A glutamate stands at the edge of an otherwise greasy patch on the target, a LytR/AlgR family response regulator transcription factor from Bacteroidales. From there, a helix runs past exposed hydrophobic side chains to a cluster of basic ones. The binder is a 94-residue minibinder. All structures and effects described here come from computation, not experiment.

Target sequence: MRKISCIAIDDEPIALLVIKRFCERKGNMELTSFCEPRIGLEEIVRTKPDLVFLDIEMNGLSGLDVAKALPEKCTLVFTTAHAKYALEGFNLDAVDFLHKPIAYERFERAVEKAILHIKANKNEITHDVIQDTIVVKQDYSSINIPISDIFYI

Starting binder: SSSYKYDFDDPESFIKIIKSYIKRIEKTDDPKLLEIVRQIIEAFEMDDIKELFKKAKKKMSKKQRIRFEKLLEKLIELAEKKEKKLKKKLKKKQ

Structure prediction before any mutation:
């Protein structure tokens, strides 16, 4: 299974170190960290990671504002030092909400929820492609046609 | 310089982060620091973070390890003192 691509945005380096260590402990995760929310958002839009960890209270641009600008169906986990933001995170379709300081067990549970959400998004795309792929497999065994040419059914 | 990425495999990155926090904590009594100092105290007590520091220290010279440990001890002491000070200020405002 390919590693889960992750971006974390938090203007506190200590918070990013915690997330980095937890990603390493969990395994199968590739993390890129940003202290500047606008640069982090630009990279999310450009690279479309599987999972985003996003601090809410940052100088300049809040994590709630970053979340509103995220690509559709982006899998998001908020981090925050203030539990009061949980309702607002729910309204932005975050899969989980981690209160700092983050316990590893809570991080692990949030990632497990995120993996299910990532798979559900891929299953929607894969379901449509599976129908095309089934046709390609039959044609592939009978006709020597590149797969890319068949996806237009 | 203008890098927005952290190289957590570089021992100098840990020293730089610790020095930066020491300066911030010494500079001001901003109540917003309470949250930051709590994060520092909690993170540095975690076994996962201690393991990360052990890996970084393996890449350090003996002189660098001594300096790193002295900076870490200073940061923790400052964070604990600052936490107590800021808690008193919050109670005084209530």
């Amino acid at each position: 299974m390919r590693k889960i691509s992750c971006i974390a945005i938090d203007d506190e380096p200590i918070a990013l170190l915690v997330i980095k260590r937890f990603c390493e402990r969990k395994g199968n995760m590739e993390l890129t960290s940003f202290c500047e929310p606008r640069i982090g958002l630009e990279e999310i839009v450009r690279t479309k990671p599987d999972l985003v960890f996003l601090d809410i209270e940052m100088n300049g641009l809040s994590g709630l504002d970053v979340a509103k600008a995220l690509p559709e169906k982006c899998t998001l986990v908020f981090t925050t030092a203030h539990a009061k933001y949980a309702l607002e995170g729910f309204n932005l379709d975050a899969v989980d909400f981690l209160h700092k300081p983050i316990a590893y067990e809570r991080f692990e549970r949030a990632v497990e929820k995120a993996i299910l959400h990532i798979k559900a998004n891929k299953n929607e795309i894969t379901h449509d492609v599976i129908q095309d792929t089934i046709v390609v497999k039959q044609d592939y065994s009978s006709i020597n046609i590149p797969i890319s040419d068949i996806f237009y059914i | 310089s203008s890098s927005y990425k952290y190289d957590f495999d570089d021992p100098e990155s840990f020293i730089k982060i610790i020095k930066s926090y020491i300066k911030r904590i010494e500079k001001t009594d901003d109540p917003k620091l309470l949250e930051i100092v709590r994060q520092i105290i909690e993170a540095f007590e975690m076994d996962d973070i201690k393991e990360l520091f052990k890996k970084a220290k393996k890449k350090m010279s003996k002189k660098q390890r001594i300096r790193f440990e002295k900076l870490l001890e200073k940061l923790i002491e400052l964070a604990e003192k600052k936490e107590k000070k800021l808690k008193k200020k919050l109670k005084k405002k209530q």

Each mutant is compared with the parent sequence, the best design up to that point. All mutations are in the binder, and target residues are identified as such.

## Y21W and L52M

Y21, in helix 1, hydrogen-bonds to the target's E12 and I14 backbone and packs against its P13 and I14. L52, in helix 3, rests on target L17. The predicted effect of Y21W with L52M is to reduce binding sharply. No reliable pose emerges. Tryptophan lacks tyrosine's hydroxyl and may fit poorly, though the methionine could also be responsible.

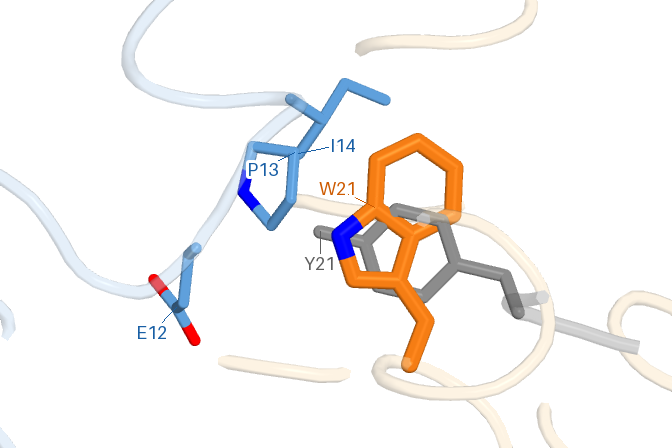
Y21W beside target E12, P13 and I14, with the old side chain gray, the new one orange and target residues blue. Dashes in these pictures mark polar contacts in a single prediction; some don't hold up in repeat predictions, and the text doesn't count them.

## E51Q and L52M

E51, in helix 3, only grazes target R21, while L52 lies against target L17. For this pair, we'd expect much weaker binding than the parent's. Its placement on the target is uncertain. L52M is common to both mutants so far, which makes it a suspect, but it is never tested alone.

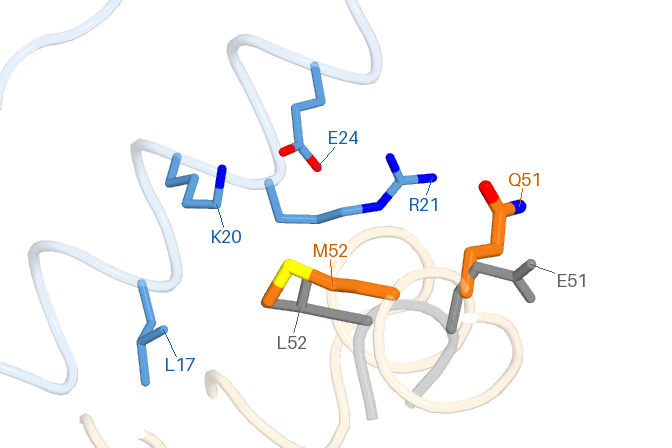
L52M and E51Q laid onto the parent's pose, near target L17, K20, R21 and E24.

## S2N, Y6N and T28S

Y6, in the N-terminal loop, packs against target P13, L16 and C35. S2 and T28 make no lasting contact. At a first pass, the three mutations seem to help predicted binding. N6 forms a backbone-to-backbone hydrogen bond with target S33, and binder F8 gains contact with target P13. A smaller residue may let the loop settle against the target's strand, although the credit cannot be divided. All three are carried forward.

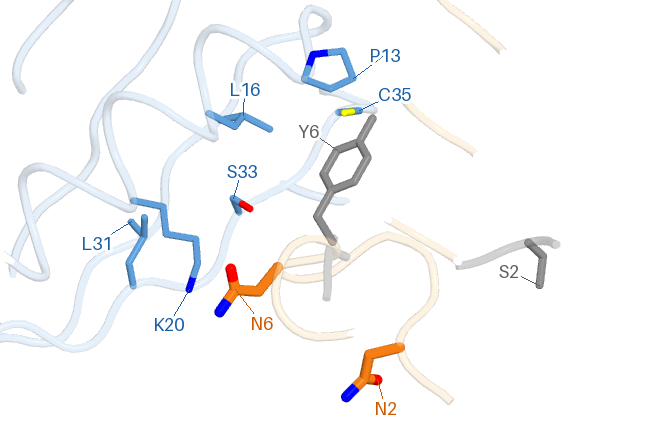
Y6N and S2N, with target P13, L16, S33 and C35 among the residues drawn.

## R24Y and K55A

R24, in helix 1, forms a salt bridge with target E12. K55, in helix 3, sits near the like-charged target R21. In the model, this pair impairs binding severely, and no trustworthy pose remains. Removing a repulsion ought to be harmless, so the lost salt bridge is the likelier cause.

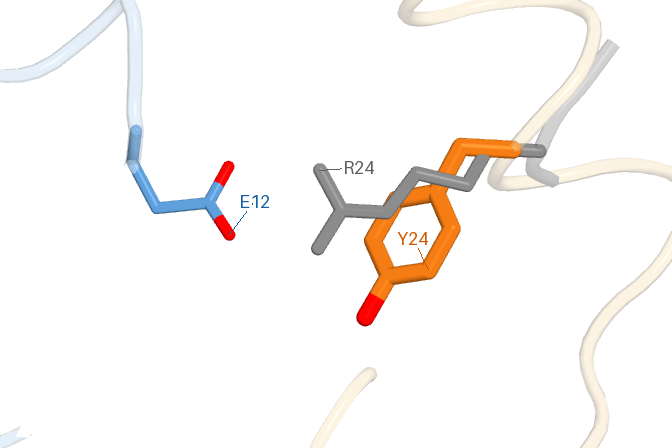
R24Y laid onto the parent's pose, next to target E12.

## E42A

E42, in helix 2, packs against target P101. What E42A does to predicted binding is improve it. Alanine keeps the proline contact, while binder F44 loses touch with target I14 and binder K55 is no longer close to target R21. A methyl group plausibly suits the nonpolar ring better than a carboxylate that prefers water. E42A joins the parent sequence.

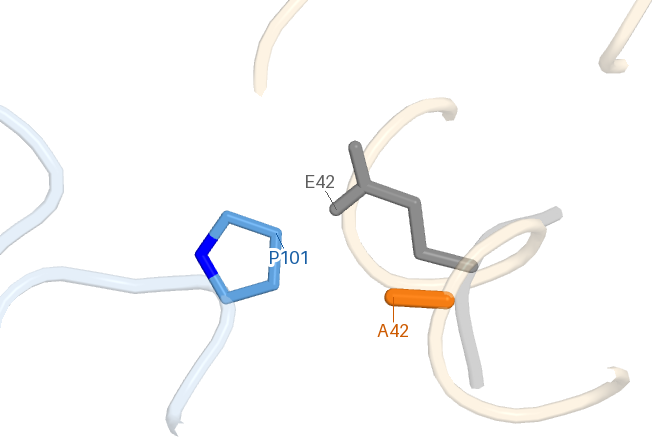
E42A against target P101.

## R24E and Q39M

R24 pairs with target E12, and Q39, in helix 2, leans on target K100. We'd expect R24E with Q39M to bind far more weakly than the parent. M39 reaches target E12 and I14 as well as K100, but E24 holds no stable contact. Swapping a salt bridge for a like charge probably costs more than the extra packing returns.

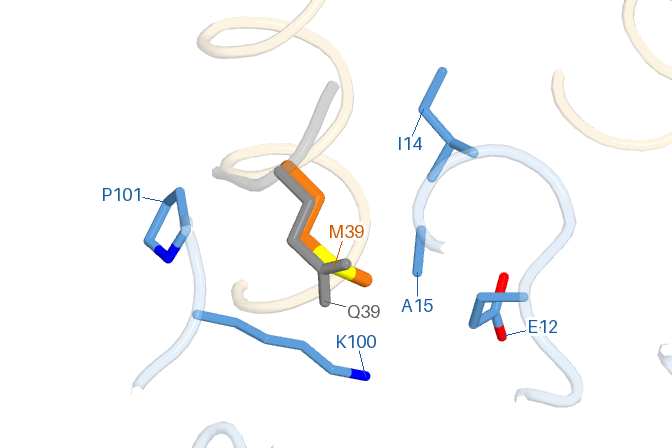
Q39M among target E12, I14, A15, K100 and P101.

## F8Y, R24L and E35R

Loop residue F8 covers target P13, L16 and L17. R24 bridges to target E12, and E35, in helix 2, touches target A81. Together, these mutations appear to hurt predicted binding badly. The complex cannot be modelled with confidence. This is another loss without R24, though a hydroxyl on a hydrophobic patch or the charge reversal at 35 could contribute.

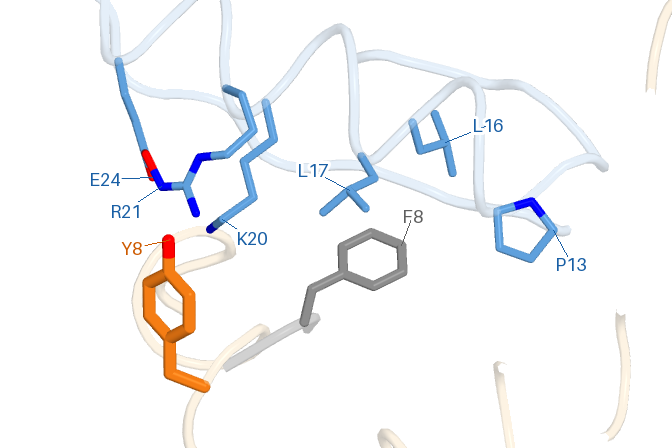
F8Y laid onto the parent's pose, near target P13, L16, L17 and K20.

## F8D, A43Y and I49Y

F8 lies on target P13, L16 and L17, A43 (helix 2) on target I14, and I49 (helix 3) on target L17 and R21. This combination is computed to impair binding greatly, and the binder shifts.

D8 forms a salt bridge with target K20, Y43 meets target V18 and P101, and Y49 meets target V18 and F22. Binder M46 trades target V18 and F22 for P101, and binder D48 hydrogen-bonds to the backbone of target Y104. The tyrosines may be too bulky for the original fit, and aspartate cannot supply the ring's hydrophobic cover.

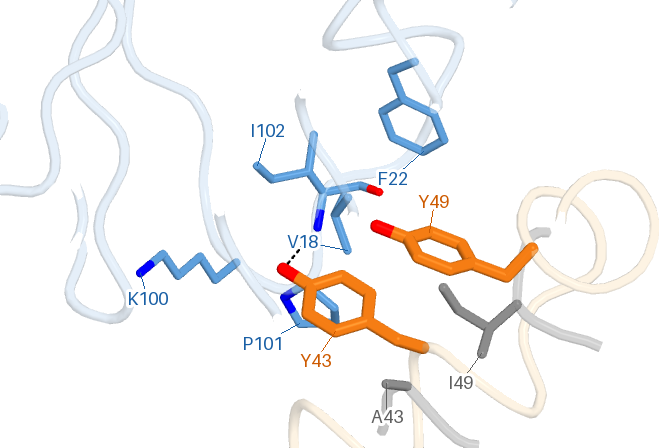
I49Y and A43Y near target V18, F22, K100, P101 and I102, with the old binder laid onto the new pose.

## K5E and L52H

K5, in the N-terminal loop, packs against target T32 and F34, while L52 now touches target L17 and R21. The modelled effect of K5E with L52H is to improve binding. E5 merely brushes target T32 and S33, H52 keeps both of leucine's partners, and binder K55 is again near target R21. Histidine may suit a spot between leucine and arginine, but the contacts do not clearly explain the gain. Both mutations are kept.

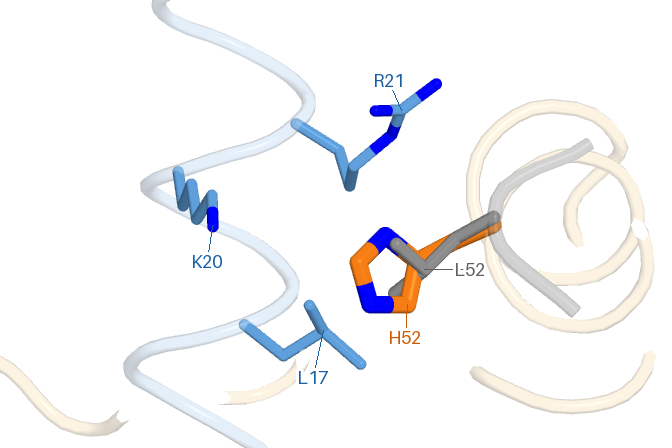
L52H beside target L17, K20 and R21.

## D48Y

D48, in helix 3, forms a salt bridge with target R25, packs against target R21 and F22, and makes a backbone hydrogen bond to that R21. For D48Y, we'd expect binding far weaker than the parent's. No dependable pose is found. This single mutation suggests that a small acid suits the two arginines much better than a large neutral ring.

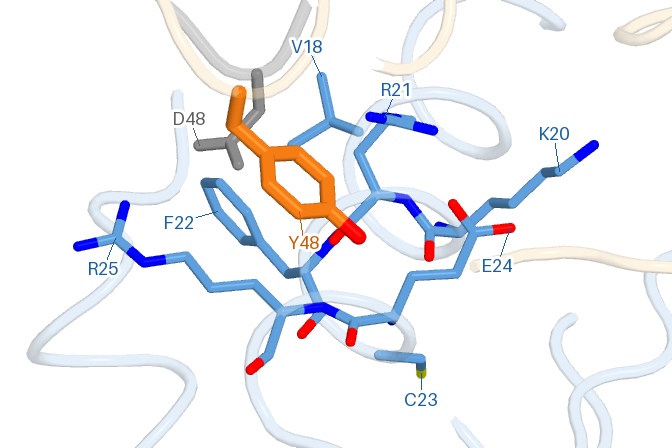
D48Y laid onto the parent's pose, near target R21, F22 and R25.

## E35N, A43G and E51Q

E35 contacts target A81 and H82, A43 rests on target I14, and E51 skims target R21. On a quick look, the set seems very damaging to predicted binding. The model settles on no clear arrangement. Glycine removes a packing methyl and may loosen helix 2, while two negative charges also disappear, so the cause is unresolved.

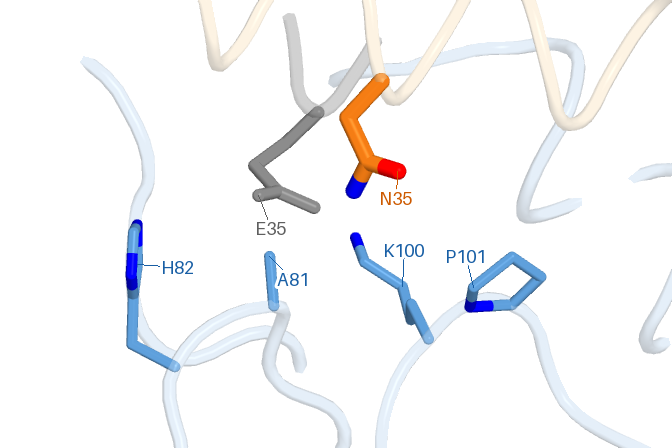
E35N laid onto the parent's pose, near target A81, H82, K100 and P101.

## E35T and K55E

E35 lies against target A81 and H82, and K55 is close to target R21. This pair is predicted to impair binding heavily, with no credible pose. K55E should relieve a repulsion, which points toward E35T. Threonine is shorter and less suited to a helix, but neither mutation is isolated.

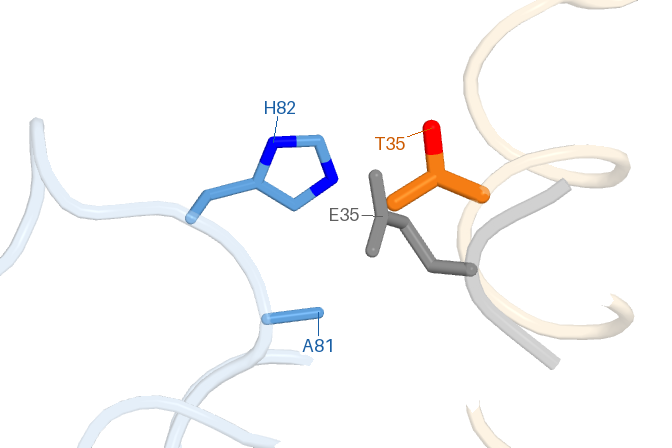
E35T beside target A81 and H82.

## I17V, I36V and H52R

I17 (helix 1) packs against target P13, I36 (helix 2) against target E12, and H52 against target L17 and R21. What these three mutations do to computed binding is reduce it steeply. The binding mode becomes uncertain. Each valine removes a carbon from a packing side chain, and the arginine may repel target R21.

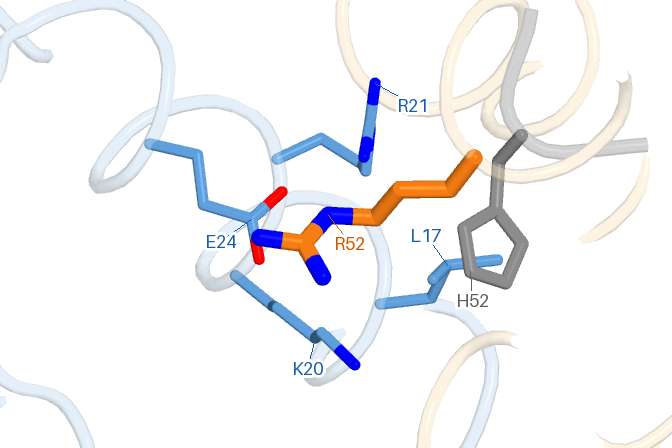
H52R laid onto the parent's pose, near target L17, K20, R21 and E24.

## D48P

D48 engages target R21, F22 and R25 from the start of helix 3. We'd expect D48P to bind much less well than the parent. It yields no convincing pose. Like tyrosine, proline removes the charge that pairs with target R25, and it also constrains a backbone that hydrogen-bonds to the target.

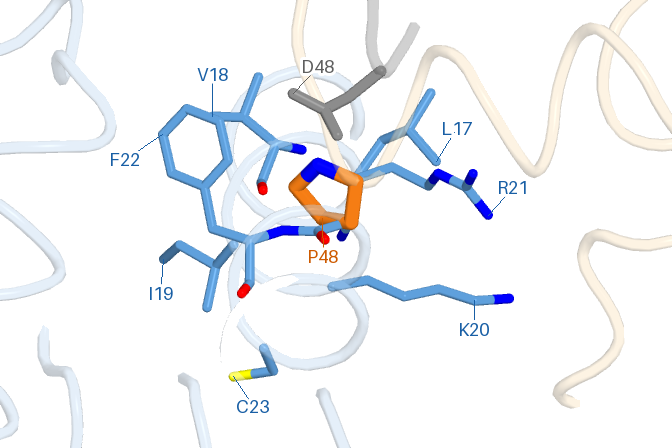
D48P laid onto the parent's pose, with target V18, R21 and F22 among the residues drawn.

## F8V and K74E

F8 sits on target P13 and L17, whereas K74, in helix 4, has no persistent contact. These mutations seem to hurt predicted binding considerably, and the binder cannot be placed reliably. Valine is probably too short to span the patch, although an indirect effect of K74E remains possible.

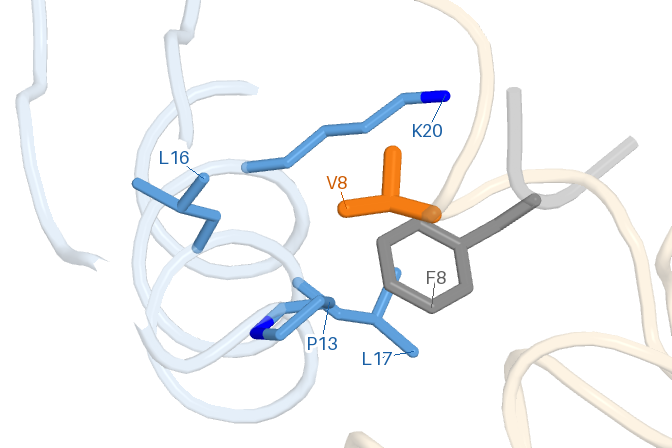
F8V near target P13, L16, L17 and K20.

## N2F, N6Q and A42E

N2 grazes target F34, N6 now only brushes target P13, L16, S33 and C35, and A42 packs against target P101. The trio is modelled as impairing binding by a wide margin.

F2 finds no lasting partner, and E42 hardly reaches the proline. Q6 packs against target P13, L16 and C35 and bonds to the S33 backbone. Binder F8 leaves target P13 for L16, K20 and S33, while binder Y21 loses target P13 and its hydrogen bond to the I14 backbone. Undoing E42A and disturbing these aromatic contacts may both matter.

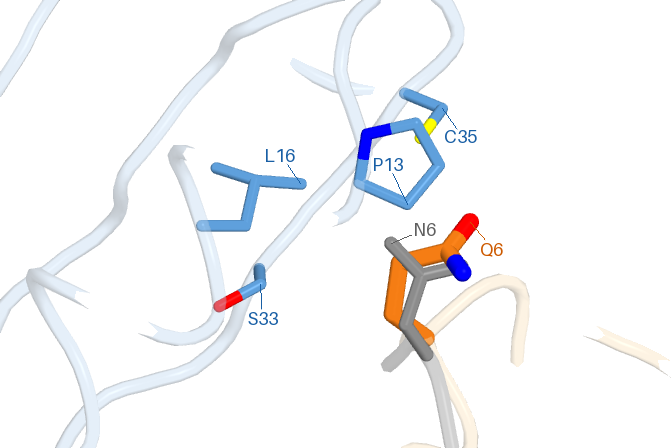
N6Q among target P13, L16, S33 and C35.

## D10N and S61T

D10 and S61 lie in loops, and neither keeps contact with the target. Their predicted effect is to reduce binding substantially. The new residues stay off the target too, yet binder F8 slides from target P13 toward L16 and K20, and binder F14 gains target I14. Y21 suffers the same losses as in the previous mutant. The effect looks indirect, perhaps through the shape of the loop following F8.

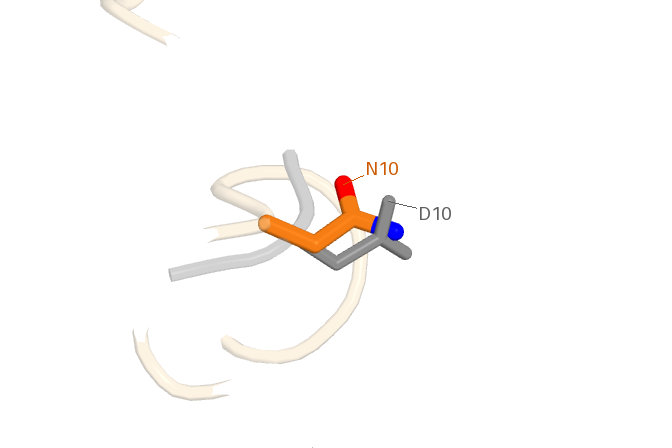
D10N with the old binder laid onto the new pose and no target residue close enough to draw.

## What the predictions favor

The best design carries S2N, K5E, Y6N, T28S, E42A and L52H. It has a confidently modelled interface and is predicted to bind far better than the starting binder.

Final binder: SNSYENDFDDPESFIKIIKSYIKRIEKSDDPKLLEIVRQIIAAFEMDDIKEHFKKAKKKMSKKQRIRFEKLLEKLIELAEKKEKKLKKKLKKKQ

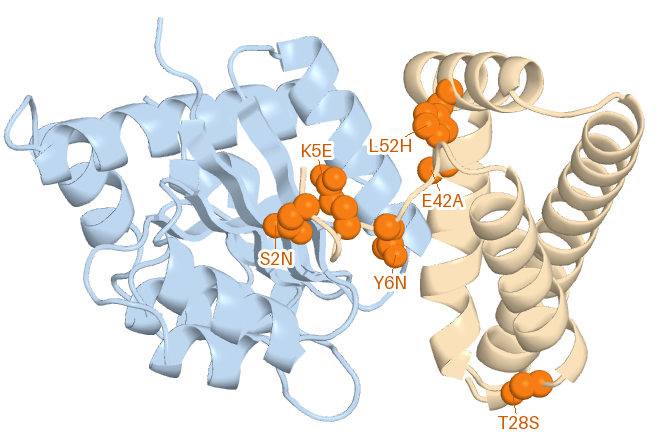
The final complex, with the target pale blue, the binder pale orange and side chains that differ from the start as orange spheres.

The predictions favor hydrophobic cover along the target's helix, with complementary charges at both ends. At one end, binder R24 and Y21 engage target E12. At the other, binder D48 meets target R21 and R25. Between them, binder F8, I17, Y21, A43, M46 and I49 cover target P13, I14, L17, V18 and F22. Position 42 does better with alanine than glutamate against target P101. Glutamate at 35, histidine at 52 and asparagine at 6 belong to the favored design, though their individual contributions are unknown.

The clearest thing to avoid is replacing D48, where both single mutations are predicted to weaken binding greatly. Combined mutants also argue against losing R24, F8 or E35, putting bulky rings at 43 and 49, or using methionine or arginine at 52. Even mild loop changes away from the target deserve caution.